The target is a GPP34 family phosphoprotein from Faecalibacterium.

Target sequence: MKDLSIVQKYMVCTVNDKGVFPFASVEERTLGLVAGALLELQMEGCIAVDGKKVSAAGALPQDKGYLKPLYDFIREKQSVKLYVVVDAYNFSWTDKRINELRDAVGGSLVQLGAASACKAGLLGKQAGYLPGPETVRSVVEQMRAELLEEGPVSDETAVLVALLERVKCLKAYFSAFEQKEVRQKIEALAQSPEGKMVRDMMTYLQIIMYSFAARGAAAAGS

Starting binder: DFRRILRALRRFAAKLLRRAGGDYLVRKFARWVDFFAALYRALRASDDDDDDDDMYEFALLIARKLKKRYRYFRKKYGIDDEDDYILRQ

Predicted starting complex, target first:
Amino acid sequence: MKDLSIVQKYMVCTVNDKGVFPFASVEERTLGLVAGALLELQMEGCIAVDGKKVSAAGALPQDKGYLKPLYDFIREKQSVKLYVVVDAYNFSWTDKRINELRDAVGGSLVQLGAASACKAGLLGKQAGYLPGPETVRSVVEQMRAELLEEGPVSDETAVLVALLERVKCLKAYFSAFEQKEVRQKIEALAQSPEGKMVRDMMTYLQIIMYSFAARGAAAAGS
Amino acid sequence: DFRRILRALRRFAAKLLRRAGGDYLVRKFARWVDFFAALYRALRASDDDDDDDDMYEFALLIARKLKKRYRYFRKKYGIDDEDDYILRQ
Repeated sequence: MKDLSIVQKYMVCTVNDKGVFPFASVEERTLGLVAGALLELQMEGCIAVDGKKVSAAGALPQDKGYLKPLYDFIREKQSVKLYVVVDAYNFSWTDKRINELRDAVGGSLVQLGAASACKAGLLGKQAGYLPGPETVRSVVEQMRAELLEEGPVSDETAVLVALLERVKCLKAYFSAFEQKEVRQKIEALAQSPEGKMVRDMMTYLQIIMYSFAARGAAAAGS
Repeated sequence: DFRRILRALRRFAAKLLRRAGGDYLVRKFARWVDFFAALYRALRASDDDDDDDDMYEFALLIARKLKKRYRYFRKKYGIDDEDDYILRQ
């Protein structure tokens, strides 16, 4: 099986057993999908991220066609503030752009044989992309091995782990004992160059999208 | 300015949810009003000039989208609204 990209692995690790984001966390996981796509484009040299702005920086590789909708959006504008991306992708009345991105990433997984397309049978509903059990196992086992074992973590896994932590999807893949074992390594990854890149992106996007008042109520209530 | 718009949108969203809360787009409108409220609170709490400018511009974009949808829903469901003079602009 071909190695999956960061945003492909993100989708594998964040969709539910119906191949969609759970309703209770759909906005958070959708923001993580947009961030994952931006970070992958940045790591490929296709865009440059300078503070709170993104700009086209290089050609999109042929094997990254699932990123083309987002890449073209940025390229058409040449340079765009990150809040413009959030506005276009997360505050669209028709959800055209976010559906386009989700279907491109999900469709790429289907094309690789890593996921199955599914539908609820309702008109106007989004397609789902359900990762095969072997795909889930392969992605999760690779991530678990790098976190539980001594030694370096790959750049791609560092980004994926940081993303999954920010959208609260990492713990599901570790027992309570293992969560204690990996805690310090996850904290160290958050201070790595890759982890800081994810933190800077997600913190800014989350401030724009969710504000402390909307999200901080849950934290204050504990 | 945003405070008056927000207050008017919250009143209208409450009326709209009572009339047509089963409509998916009505619930989406209400969620965007809640997001606008959160953005306004964050804008008021922020002292970082760069973040303030971005949050202000984003709040303008969201307010325009909400006013456009207000006009649509007001017509669709025939809702009289005393705050129309604020939201129509």

Every structure and binding outcome below comes from computation rather than experiment.

## Variant 1

In the binder's second helix, L25 rests against the target's W93. What does L25→N do?

It is predicted to boost binding, and this variant becomes the working design. N25 still meets W93, and binder R31 settles against target E27, although binder F29 and K65 each lose some contact. A polar side chain may suit this spot, but the contacts offer no clear explanation.

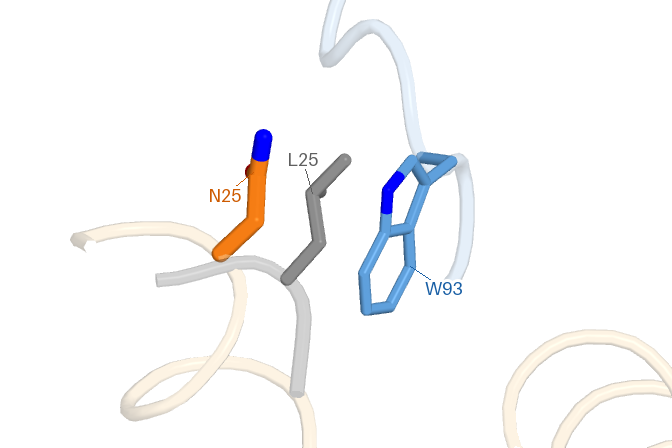
L25→N beside target W93, with the old side chain gray, the new one orange and the target blue. Here and below, any dashes link polar atoms that lie close in one sampled model; only those that persist from model to model count as bonds in the text.

## Variant 2

Binder N25 touches target W93, W32 lies across F91, S92 and W93, F35 meets F91, and L61, in the third helix, contacts Y83 and D87. How do N25→F, W32→Y, F35→V and L61→F fare together?

They are predicted to diminish binding sharply. F25 and F61 keep the same partners, while V35 only grazes target I208 and S211. Y32 retains F91 and hydrogen-bonds to the target's N90 backbone, but leaves S92 and W93. Reduced coverage of that loop is a plausible cause, though no mutation can be singled out.

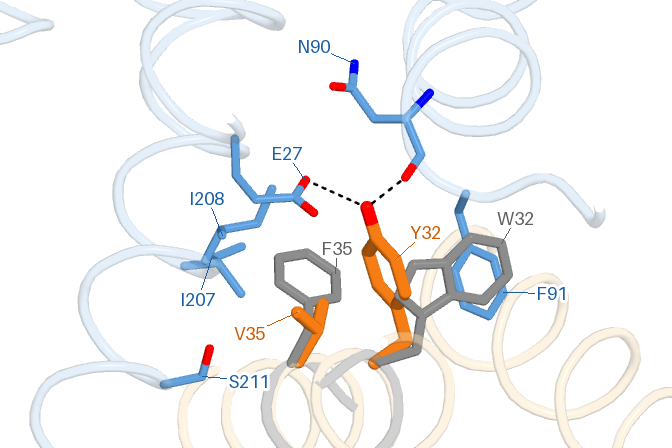
W32→Y and F35→V near target N90, F91, I208 and S211, with the old binder overlaid on the new pose.

## Variant 3

What if F35→V is made alone, shrinking a binder side chain that leans on target F91?

Predicted binding is essentially unchanged, and the working design stays. V35 contacts F91 and also target I208, while binder N25 slips off W93. A small hydrophobic residue seems sufficient here, so this mutation alone is unlikely to explain variant 2.

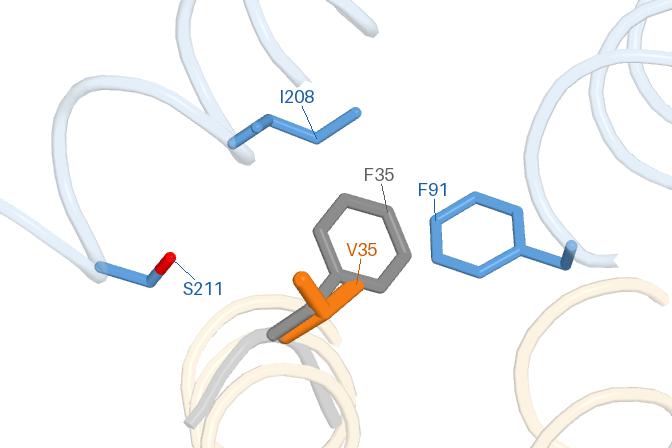
F35→V among target F91, I208 and S211, with the old binder overlaid on the new pose.

## Variant 4

Binder R10, in the first helix, has no lasting target contact. E57 touches target Y83, L61 touches Y83 and D87, and I62 touches F91. What follows from R10→A, E57→N, L61→P and I62→L?

A large drop in binding is predicted, and the binder shifts position. N57 keeps Y83, but P61 loses its partners and L62 only brushes F91. Proline lacks the backbone NH that a helix needs for hydrogen bonding, making it a likely contributor.

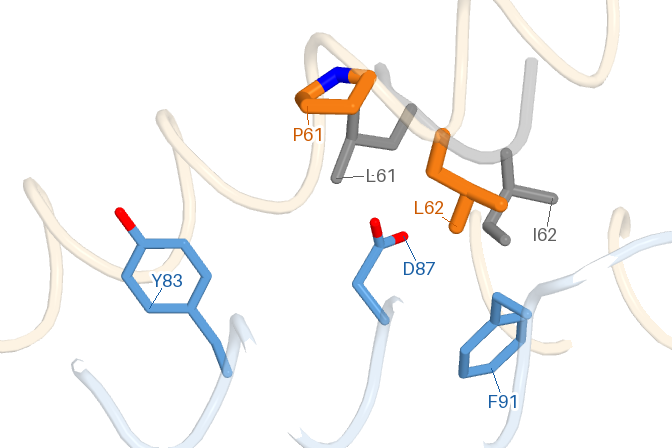
L61→P and I62→L beside target Y83, D87 and F91.

## Variant 5

Binder R27 and R31 both contact target F23, and R31 also bonds to the A24 backbone and forms a salt bridge with E27. W32 covers target F91, S92 and W93, while R41 has no regular partner. What is the effect of R27→L, R31→E, W32→E and R41→N?

The set is predicted to diminish binding greatly, and the binder can no longer be placed reliably. E31 would probably repel target E27, and E32 would put a charge against aromatic rings. Either could matter.

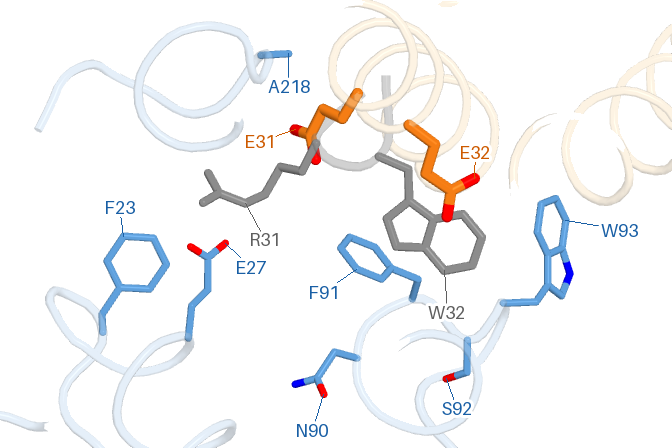
R31→E and W32→E with target F23, E27, F91, S92 and W93.

## Variant 6

Binder N25 and F73 touch target W93, and R31 pairs with E27. D54 forms a salt bridge with target K81 and lies against K52 and Y83. How does the binder respond to N25→L, R31→Y, D54→A and F73→N?

Predicted binding falls steeply, with no trustworthy pose. Leucine at 25 was compatible with the interface in the starting design, so suspicion falls more on the lost charge pairs and the missing ring at 73.

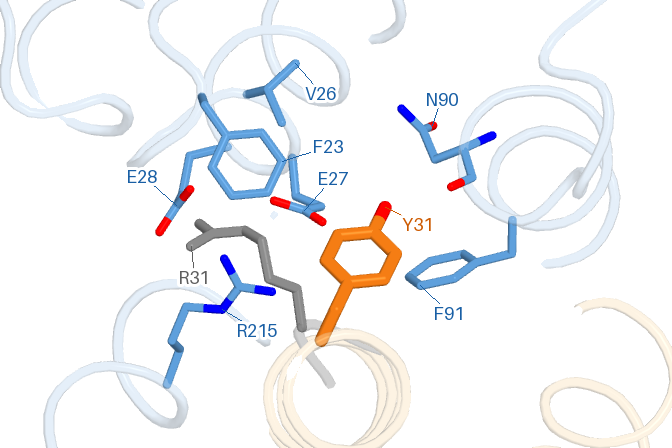
R31→Y near target F23, E27 and E28, with the variant overlaid on the earlier pose.

## Variant 7

From the binder's third helix, K65 makes a salt bridge with target D87 and a hydrogen bond to the F91 backbone. What happens with K65→T?

This mutation alone is predicted to diminish binding severely. T65 loses those bonds and only skims F91. Threonine is short and uncharged, so the site appears to need lysine's reach and positive tip.

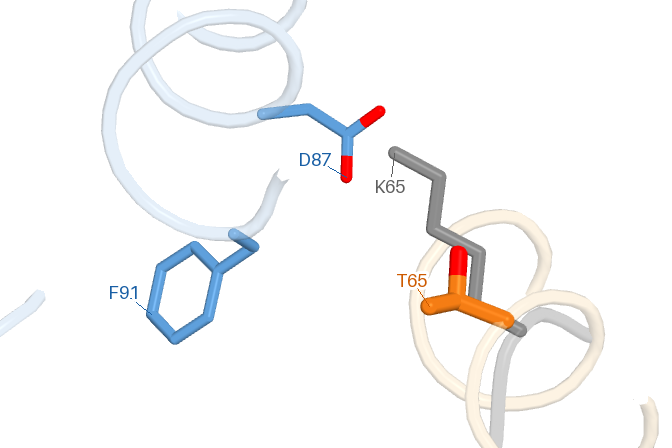
K65→T beside target D87 and F91.

## Variant 8

Binder F35 touches target F91, the D50 backbone hydrogen-bonds to target K52, and R41 and A42 make no steady contact. Where do F35→L, R41→Q, A42→V and D50→N lead?

They are predicted to diminish binding. L35 keeps F91, V42 grazes target I207, and N50 loses the link to K52. Since position 35 tolerates valine, the cause may lie elsewhere, perhaps in removing a negative charge near that lysine.

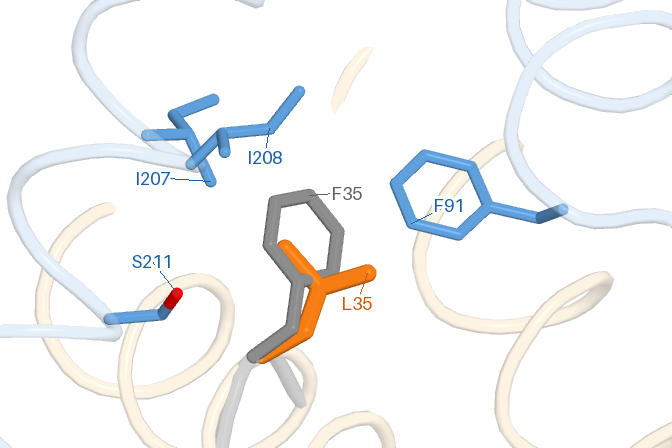
F35→L among target F91, I207, I208 and S211, with the old binder overlaid on the new pose.

## Variant 9

Binder A38 brushes target S211, R41 has no regular partner, and D54 and K65 pair with target K81 and D87, respectively. What comes of A38→Q, R41→M, D54→P and K65→Y?

Binding is expected to be far weaker, and no dependable pose emerges. Losing K65 may be enough, as variant 7 suggests. Proline at 54 also removes the charge facing K81 and could disturb the third helix.

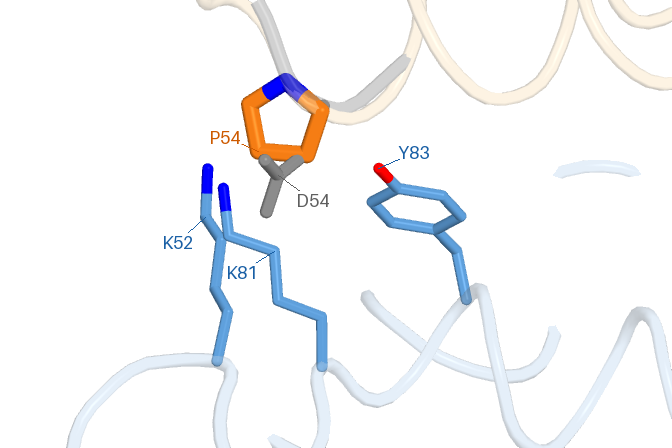
D54→P near target K52, K81 and Y83, with the variant overlaid on the earlier pose.

## Variant 10

Binder F29 lightly touches target W93, W32 spans F91, S92 and W93, and R10 and R41 have no lasting contacts. How do R10→L, F29→Y, W32→R and R41→Q affect binding?

They are predicted to diminish it substantially. Y29 now rests on W93, but R32, like the earlier tyrosine, keeps F91 and bonds to the N90 backbone while leaving S92 and W93. Binder K28 also loses its hydrogen bond to S92. The recurring pattern suggests that a bond to N90 is a poor trade for covering the loop.

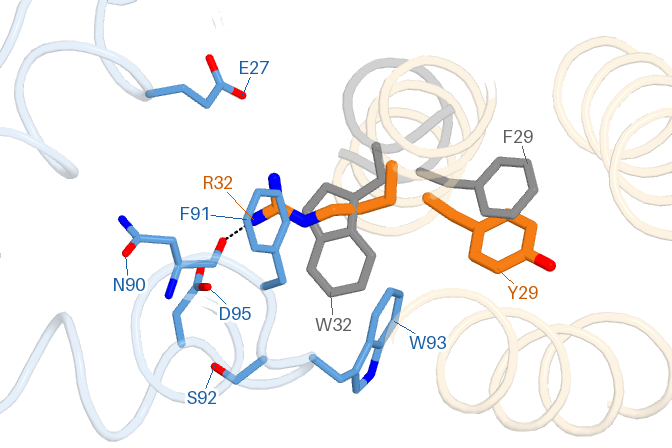
W32→R and F29→Y near target N90, F91, S92 and W93.

## Variant 11

Binder K28 lies against target W93, bonds to the S92 and W93 backbone, and pairs with D95. R31 pairs with target E27, while W32 and F35 both meet F91. What do K28→L, R31→F, W32→M and F35→D do?

The prediction is a major loss of binding, with the binder's placement uncertain. Leucine and phenylalanine cannot replace the polar bonds of K28 and R31, and aspartate brings a charge to a hydrophobic patch. These probably combine with the loss of the ring at 32.

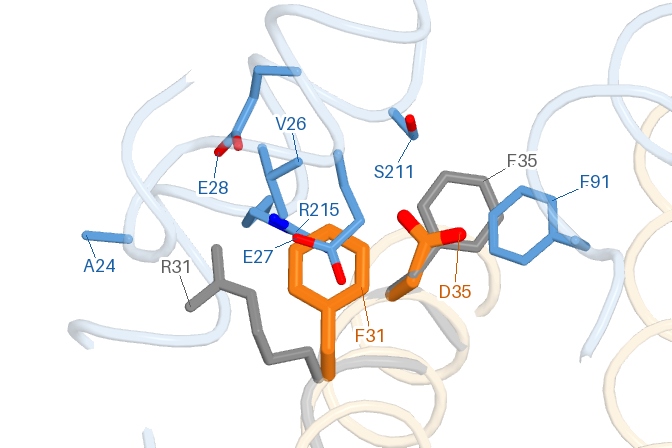
R31→F and F35→D near target E27, F91 and S211, with the variant overlaid on the earlier pose.

## Variant 12

Binder W32 and R69 both touch target W93, D54 and E57 touch Y83, and D54 also pairs with K81. What is the result of W32→E, D54→V, E57→L and R69→W?

These mutations are predicted to diminish binding heavily, leaving no credible docked structure. Glutamate again faces the aromatic loop, and the binder gives up its acidic groups near K81. Both look unfavorable, though their effects cannot be separated.

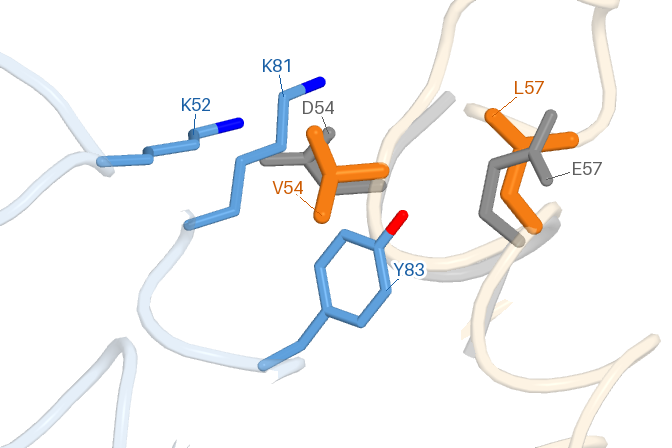
D54→V and E57→L near target K52, K81 and Y83, with the variant overlaid on the earlier pose.

## Variant 13

Binder R31 and D54 form salt bridges with target E27 and K81, respectively. I62 touches target F91, and M55 has no firm contact. How does a variant with R31→Y, D54→N, M55→L and I62→N perform?

Its predicted binding is much weaker, and its pose shifts. Y31 lies against target E27 and E28 and hydrogen-bonds to S211. N54 hydrogen-bonds to K81, while N62 leaves F91 and only brushes D87. The new bonds apparently fail to repay the original charge pairs and hydrophobic contact.

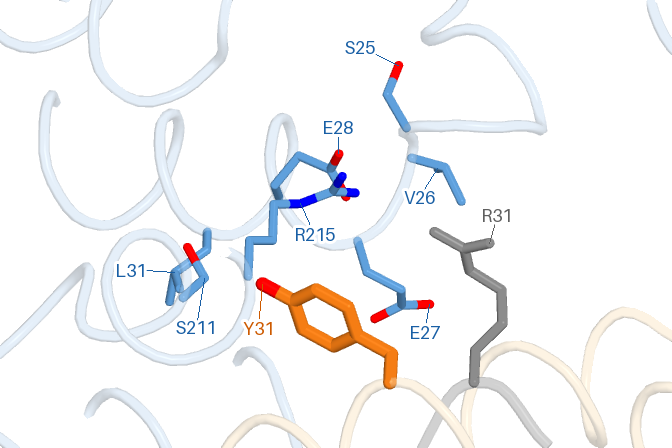
R31→Y among target E27, E28, S211 and R215.

## Variant 14

Binder R69 and F73 rest against target W93, the D50 backbone bonds to K52, and R41 has no regular partner. What about R41→H, D50→M, R69→Y and F73→I?

Together they are predicted to diminish binding considerably. H41 grazes target A214, and M50 trades K52 for Y204. Y69 and I73 both keep W93, with Y69 adding a hydrogen bond to its backbone. The lost K52 link echoes variant 8, but the contacts do not explain so large a drop.

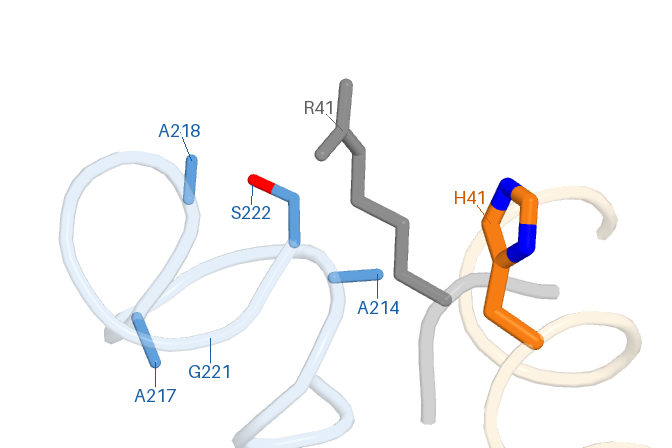
R41→H near target A214, A217 and A218.

## Variant 15

Binder F29 lightly touches target W93, W32 covers F91, S92 and W93, and I62 meets F91. D47 sits in a binder loop without steady target contact. What do F29→M, W32→F, D47→E and I62→M bring?

They are predicted to boost binding, and this variant becomes the working design. M29 rests on W93, F32 keeps tryptophan's partners, M62 keeps F91, and E47 stays free. Binder Y24 gains a hydrogen bond to target D95, F35 reaches I207 and F58 reaches Y204, while N25 and F73 leave W93. A smaller nonpolar ring and flexible methionines may fit the loop better, but the credit belongs to the set.

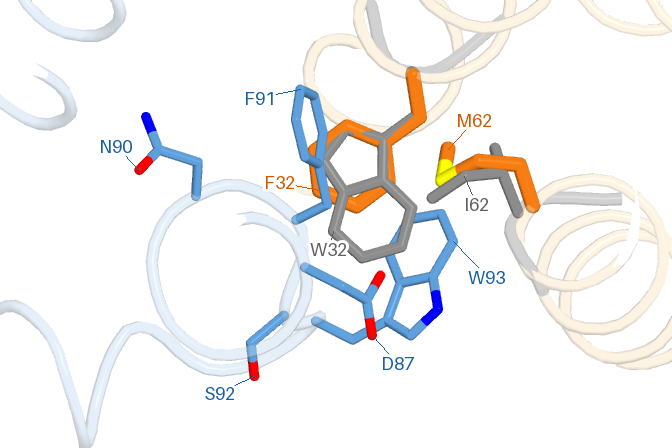
W32→F and I62→M around target F91, S92 and W93, with the old binder overlaid on the new pose.

## Variant 16

In the new working design, M55 of the third helix just brushes target T203. What does M55→I do?

It is predicted to diminish binding, so methionine stays. I55 makes no lasting target contact, binder F35 loses I207, and L61 loses Y83. Isoleucine branches close to the backbone and may disturb how the helices sit together.

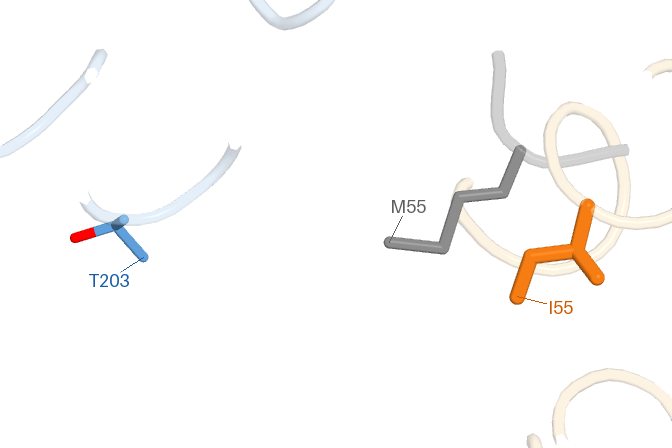
M55→I beside target T203.

## What the target wants

The best design is variant 15, which carries L25→N, F29→M, W32→F, D47→E and I62→M. It is predicted to bind far better than the starting design, with a confidently modelled interface.

Final binder: DFRRILRALRRFAAKLLRRAGGDYNVRKMARFVDFFAALYRALRASEDDDDDDDMYEFALLMARKLKKRYRYFRKKYGIDDEDDYILRQ

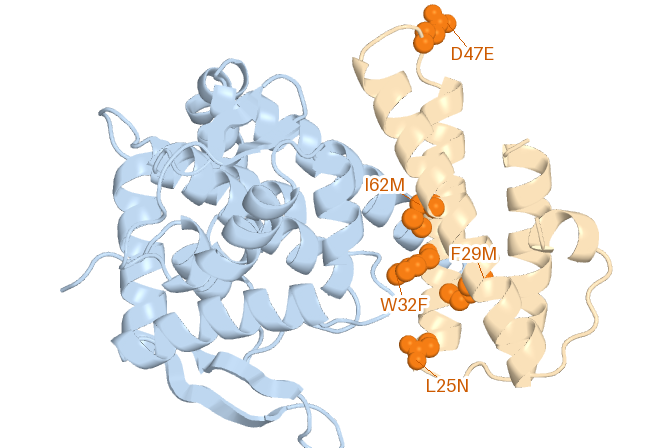
The final complex, with the target pale blue, the binder pale orange and side chains that differ from the start as orange spheres.

The predictions favor a hydrophobic core around target F91 and W93, supplied by binder M29, F32, F58 and M62. Position 32 does best with a ring that spans F91 through W93. Binder F58 and L61 cover target Y83, and position 35 accepts phenylalanine or valine beside F91 and I208.

Around this core, they favor complementary charges. The clearest case is binder K65, which engages target D87 and the F91 backbone. Binder K28, R31 and D54 pair with target D95, E27 and K81, respectively, though their value is inferred only from combined mutations. Single mutations favor asparagine over leucine at binder position 25 and methionine over isoleucine at 55.

The predictions argue against breaking those salt bridges, placing charges at binder positions 32 or 35, making 62 polar, or putting proline in the third helix.